Mutating a minibinder against a Nudix hydrolase domain

The target is a Nudix hydrolase domain-containing protein, and the binder is a helical miniprotein of 79 residues. Structures and binding outcomes alike are predictions from modeled complexes, not measurements.

Target sequence: MQERVRAVLLTPNDTLLLIKRIRPGIDPYWVIVGGKIETTDASPEDALRREVREEIAGEAEILHLLHTIETDDERQMFYLARIEKWNFADRTGPEFSQEGRGEYLLEEIPLTGTALDAVNLLPKEFATVLREAVERGEVLTVR

Starting binder: MSEAEVKRRIAEAMRRIQRGEDINAVVAELKSNPAVAAAFRERPDWGSLSRFLRRAFREEGVEGVSEDDFNDFLLLAMQ

The site spans strands, loops and the start of a helix. The target offers basic residues (R4, R6, R21, R23, R101), an acidic stretch (D72, D73, E74) and nonpolar surface (I26, Y29, L122), which the binder meets mainly with its fourth and fifth helices. Each variant is built on the best design so far, the working design, and compared with it. Both chains have a D72, so watch which is meant.

1. With N71D, predicted binding is essentially unaffected. Aspartate rests against the target's Y29 and L122 as asparagine does, and binder E67 gains contact with target R4. The two side chains are similar in shape, which may matter more here than charge. The working design keeps N71.

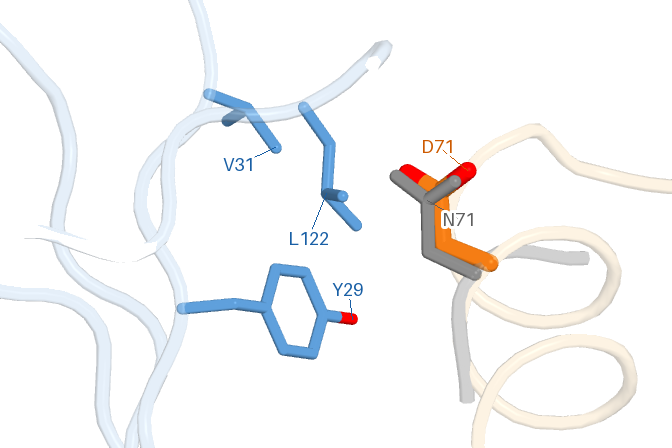
N71D beside target Y29, V31 and L122, with the old side chain gray, the new one orange and target residues blue. Each close-up shows one of several predicted models, with close polar atoms joined by dashes; the text goes by what most predictions agree on, which may be fewer bonds.

2. The predicted effect of E67Q with D72V is weaker binding. In the working design, E67 forms a salt bridge with target R6, while binder D72 pairs with target R21 and R23 and hydrogen-bonds to Y29. The variant cannot be placed reliably, so its contacts are unknown. Removing acids from a basic surface is the likely cost, and neither mutation is kept.

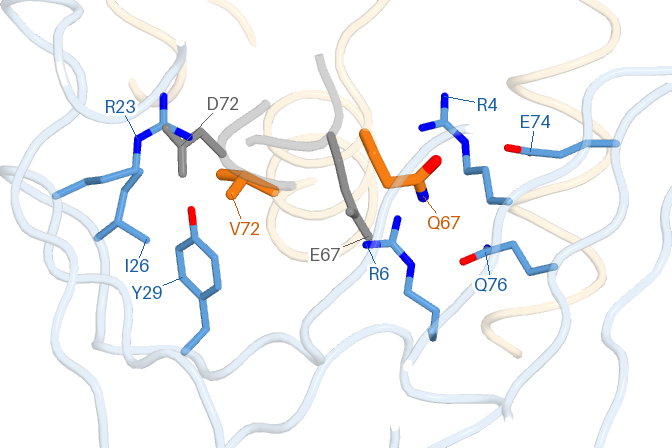
D72V and E67Q with target R4, R6, R23, I26 and Y29.

3. Put D68I and D72F into the binder, and predicted affinity falls sharply. Binder D68, like its D72, pairs with target R21, and it also hydrogen-bonds to Y104. Isoleucine and phenylalanine can supply neither interaction, which probably explains the loss. Again no dependable binding arrangement emerges, and both aspartates stay.

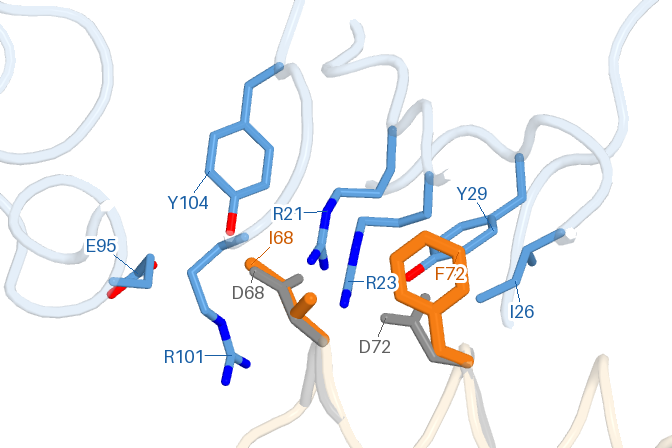
D72F and D68I, laid onto the earlier design's pose, with target R21, R23, Y29 and Y104.

4. Between the working design and the R58L variant, neither is the better predicted binder. Leucine still touches the target's D72 and D73 but gives up arginine's salt bridges to them, suggesting that these add little net benefit. R58 stays.

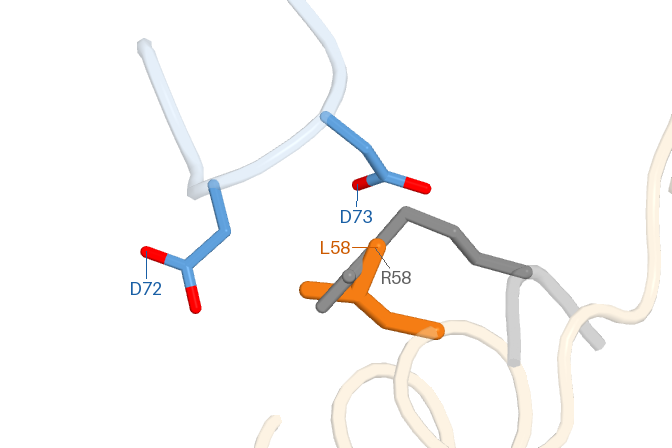
R58L beside target D72 and D73.

5. G47D with R51H is computed to be favorable. Glycine makes no steady contact, whereas D47 reaches the target's E125, despite their like charges. Neither side chain at 51 holds a contact at this stage, and binder Q79 gains a hydrogen bond to the backbone of target D27. The added contacts may help, but credit cannot be divided between the mutations. Both enter the working design.

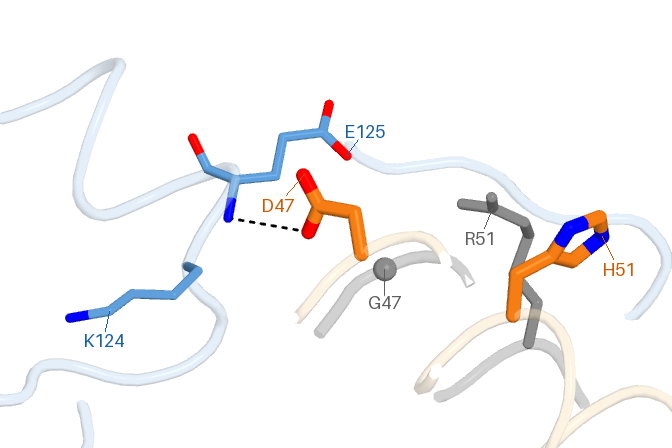
G47D and R51H with target K124 and E125.

6. With L74T, predicted binding improves. Neither leucine nor threonine is in steady contact with the target, so the effect is presumably indirect, perhaps through how the binder's helices settle together. Binder W46 now reaches target P123, and D47 reaches K124. Binder R58 favors a salt bridge with target D73 over D72, and Q79 loses its hydrogen bond. T74 is carried forward.

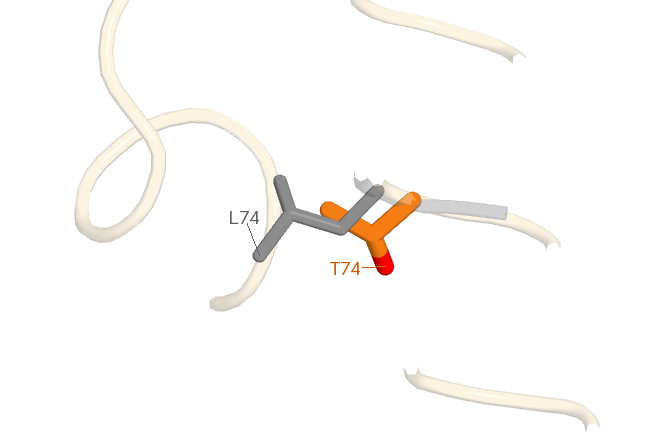
L74T, with no target residue close enough to be drawn.

7. N24D brings no appreciable change in predicted binding. Asparagine's hydrogen bond to the backbone of target P24 gives way to a salt bridge with R23, and binder D47 gains a hydrogen bond to the backbone of target K124. It looks like an even trade, and N24 stays.

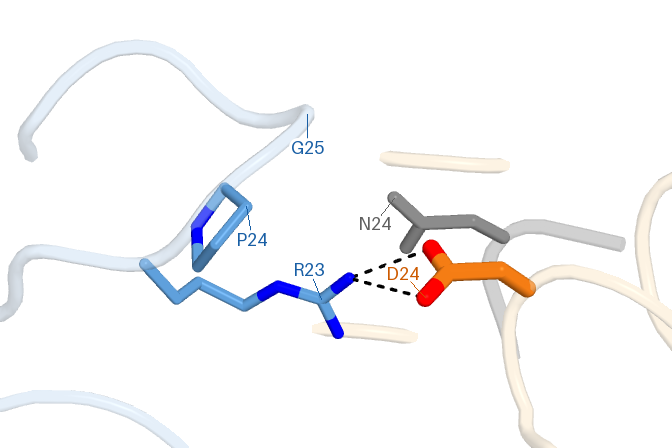
N24D beside target R23, P24 and G25.

8. Put R54H into the binder, and predicted affinity falls. Arginine forms a salt bridge with the target's E74, while the shorter, mostly neutral histidine only leans on D73. Binder D47 also loses contact with target K124. Reach and positive charge both seem useful here, and R54 is retained.

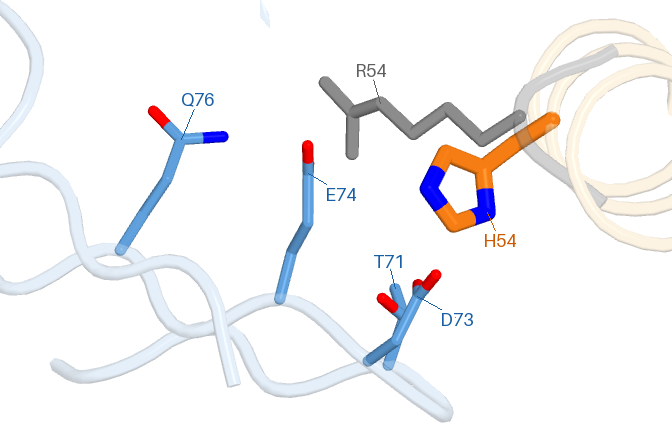
R54H with target T71, D73 and E74.

9. Between the working design and the E67Y, L76Q variant, the working design is predicted to bind far better. E67 by now pairs with target R4 and R6, whereas tyrosine lies against R6 and V31 with no charge to offer. Q76 still touches target I26, though a polar amide should suit it less well than leucine. The contact between binder D47 and target K124 goes too. Either mutation could contribute, and neither is kept.

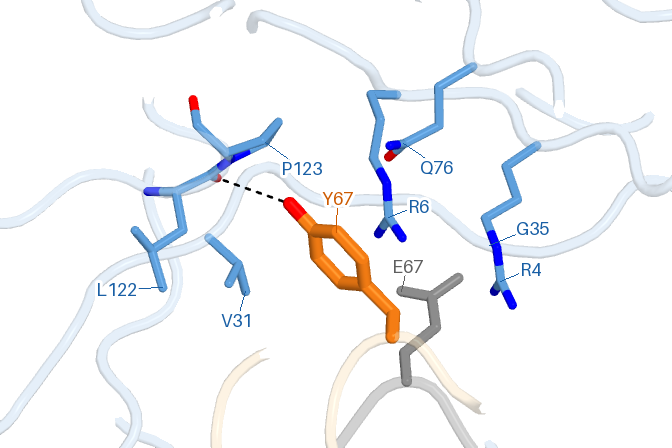
E67Y with target R4, R6 and V31.

10. R55T is computed to be unfavorable. In the working design, R55 forms salt bridges with the target's D72 and D73, and threonine only grazes D73. Binder D47 also loses its contact with target K124 and its hydrogen bond to the E125 backbone. This acidic stretch appears to depend more on binder R55 than on R58, and R55 stays.

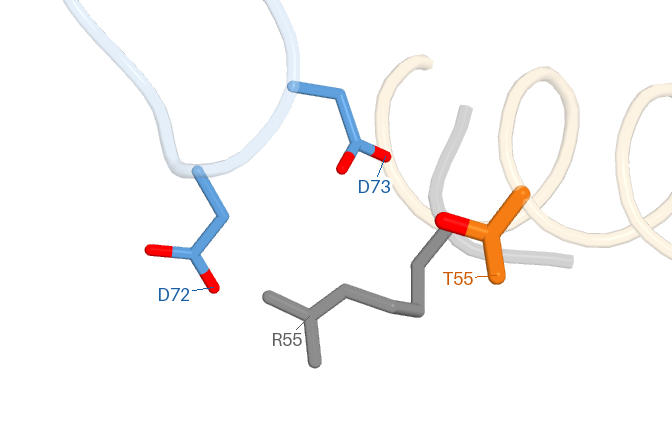
R55T beside target D72 and D73.

11. With E67I and D69E, predicted binding suffers badly. Isoleucine scarcely reaches target R4 and R6, the glutamate's salt-bridge partners, and neither acid at 69 makes a steady contact. Binder W46 and D47 also lose contacts along target P123 to E125. The missing charge at 67 is the likelier cause, though it is not tested alone. Both mutations are dropped.

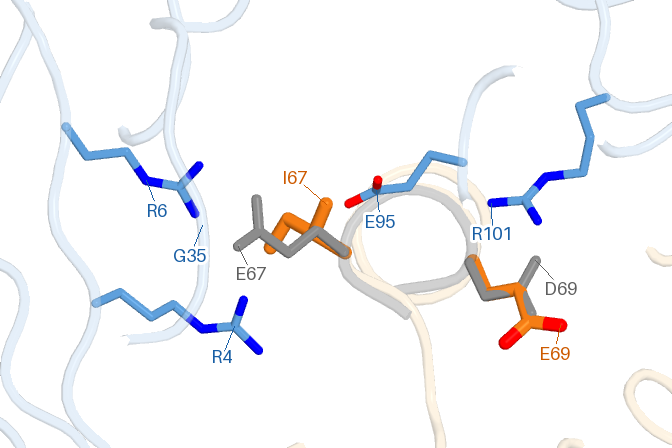
E67I and D69E with target R4, R6 and R101.

12. The predicted effect of D47K with D72E is weaker binding. Binder E72 preserves aspartate's interactions with target R21, R23, I26 and Y29. Lysine at 47 ought to complement target E125, yet it hardly touches it, and the K124 contact and E125 backbone hydrogen bond disappear. That points toward D47K, although the longer acid at 72 may also cost something. Neither is kept.

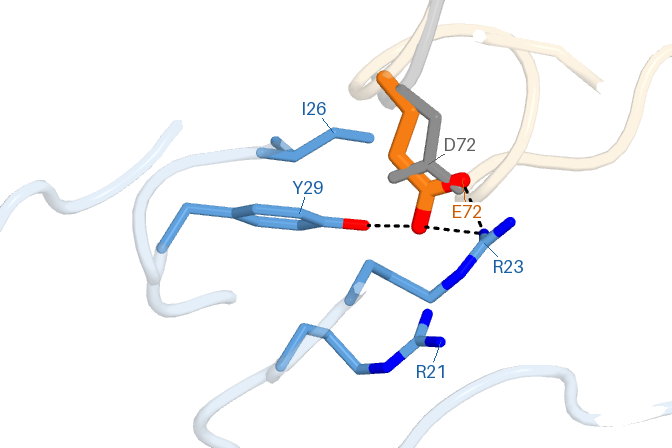
D72E with target R21, R23, I26 and Y29.

13. Put D68E into the binder, and predicted affinity holds. Both acids touch target R21 and hydrogen-bond to Y104. Glutamate also makes the R21 salt bridge that aspartate lacks in the current model, and binder D47 gains a hydrogen bond to the target's K124 backbone. Either length seems to fit, and D68 stays.

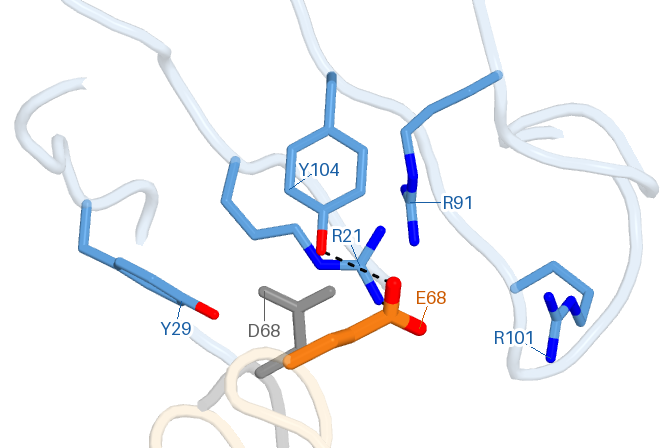
D68E with target R21, R101 and Y104.

14. Between the working design and the W46F variant, the better predicted binder is the variant. Tryptophan spreads over target L122, P123 and K124, while phenylalanine touches only L122. Binder D47 now contacts P123 and hydrogen-bonds to the K124 backbone, and binder N24 gains a hydrogen bond to target R23. The smaller ring may let its neighbor seat more closely. F46 joins the working design.

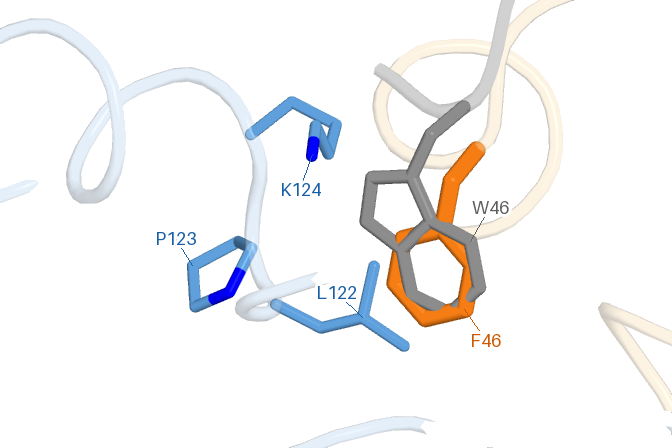
W46F beside target L122, P123 and K124.

15. E67T with L76Y is computed to be strongly unfavorable. Threonine hydrogen-bonds to target R4 and R6 in place of glutamate's salt bridges. Tyrosine keeps the contact with target I26 and adds a hydrogen bond to the P24 backbone, but binder N24 loses its own bonds to P24 and R23, and D47 leaves P123. New contacts from binder D68 to target R21 and Q79 to I26 evidently do not compensate. Lost charge and crowding are both plausible causes, and neither mutation is kept.

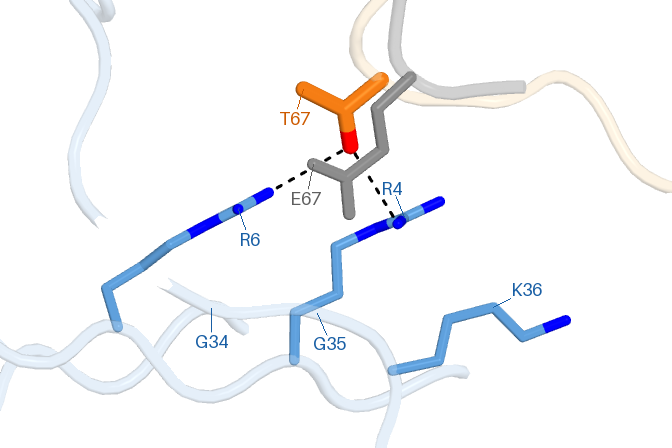
E67T with target R4 and R6.

16. With I23M and D69Y, predicted binding improves. Methionine, like isoleucine, only brushes target R23. D69, which by now pairs with target R101, becomes a tyrosine lying against that arginine, and binder D68 gains salt bridges to R21 and R101. Binder R55 and E67 lose contact with target D73 and R4, respectively. An aromatic face suits arginine, so Y69 may be the main contributor, but it is not isolated. Both mutations are carried forward.

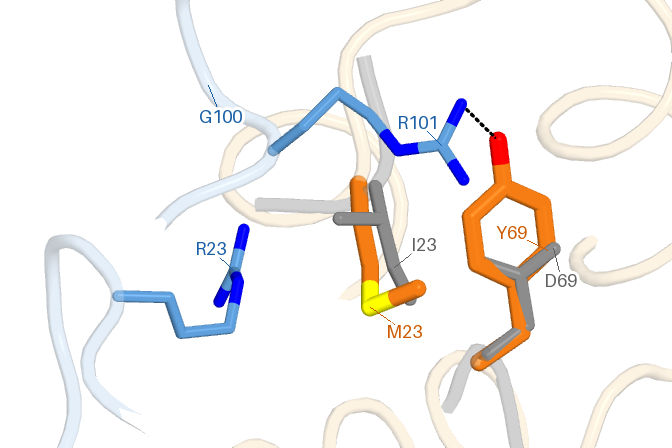
D69Y and I23M with target R23, G100 and R101.

17. The predicted effect of F46N with R58F is much weaker binding. Asparagine only skims target L122 and K124, and binder D47 loses P123. F58 gives up the salt bridge to target D73 and hardly touches it. Since leucine was tolerated at 58, losing the ring at 46 is the stronger suspect, though a bulky F58 could also hurt. Both are dropped.

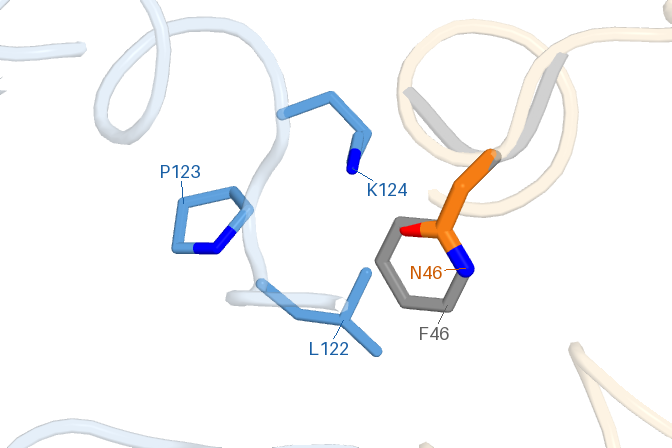
F46N beside target L122, P123 and K124.

18. Put F46L into the binder, and predicted affinity falls sharply. Leucine keeps the contact with target L122 and adds K124, but binder D47 loses its hold on P123 and K124, including the K124 backbone hydrogen bond. Hydrophobicity alone seems insufficient, and a flat ring may be what positions this part of the helix. F46 stays.

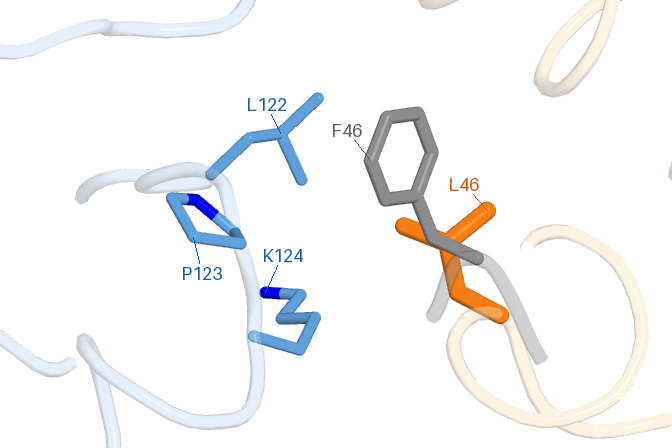
F46L beside target L122, P123 and K124.

19. Between the working design and the E67Y, D68N variant, the working design is the better predicted binder. Tyrosine again trades the salt bridge to target R6 for contact with R6 and V31. N68 keeps the hydrogen bond to target Y104 and adds a backbone-mediated one with Y29, but cannot form salt bridges with R21 and R101. Neutralizing these acids probably explains the loss, and neither mutation is kept.

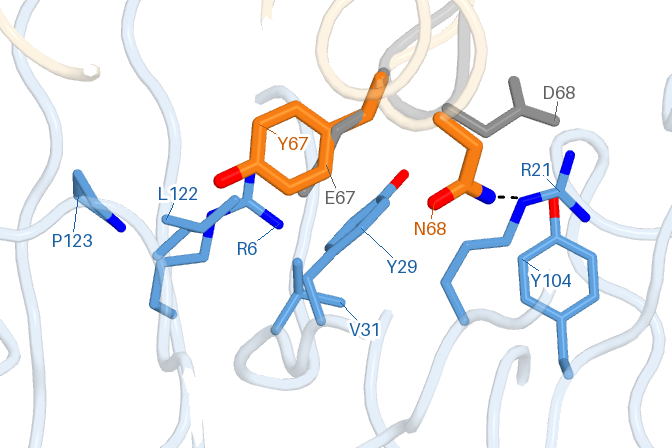
D68N and E67Y with target R6, R21, Y29, V31 and Y104.

The best design overall is variant 16, carrying I23M, W46F, G47D, R51H, D69Y and L74T. It is predicted to bind far better than the starting binder, and its interface is modeled with confidence.

Final binder: MSEAEVKRRIAEAMRRIQRGEDMNAVVAELKSNPAVAAAFRERPDFDSLSHFLRRAFREEGVEGVSEDYFNDFTLLAMQ

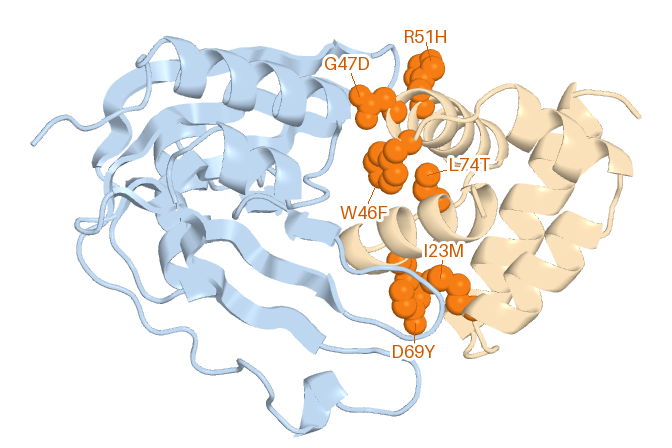
The final complex, with the target pale blue, the binder pale orange and side chains that differ from the start as orange spheres.

The predictions favor acids at binder positions 67, 68 and 72, facing target R6, R21, R23 and R101. Glutamate serves as well as aspartate at 68. Every variant that neutralizes one of these acids fares worse, although each carries a second mutation. Next to them, the favored design lays Y69 against target R101 and covers target I26 and Y29 with N71, L75 and L76. Toward the target's acidic stretch, the predictions favor arginine at binder 54 and 55, though R55 is not among the final model's steady contacts, while 58 tolerates leucine.

At target L122 they favor phenylalanine at binder 46, ahead of tryptophan and well ahead of leucine, with D47 beside it hydrogen-bonding to the backbone of target K124 and E125. Away from direct contact, threonine is preferred to leucine at binder 74. The changes to avoid are stripping the acids from the fifth helix, shortening R54 or R55, and removing the ring at 46. Added contacts or an apparent charge match, as with lysine at 47, do not by themselves promise better predicted binding.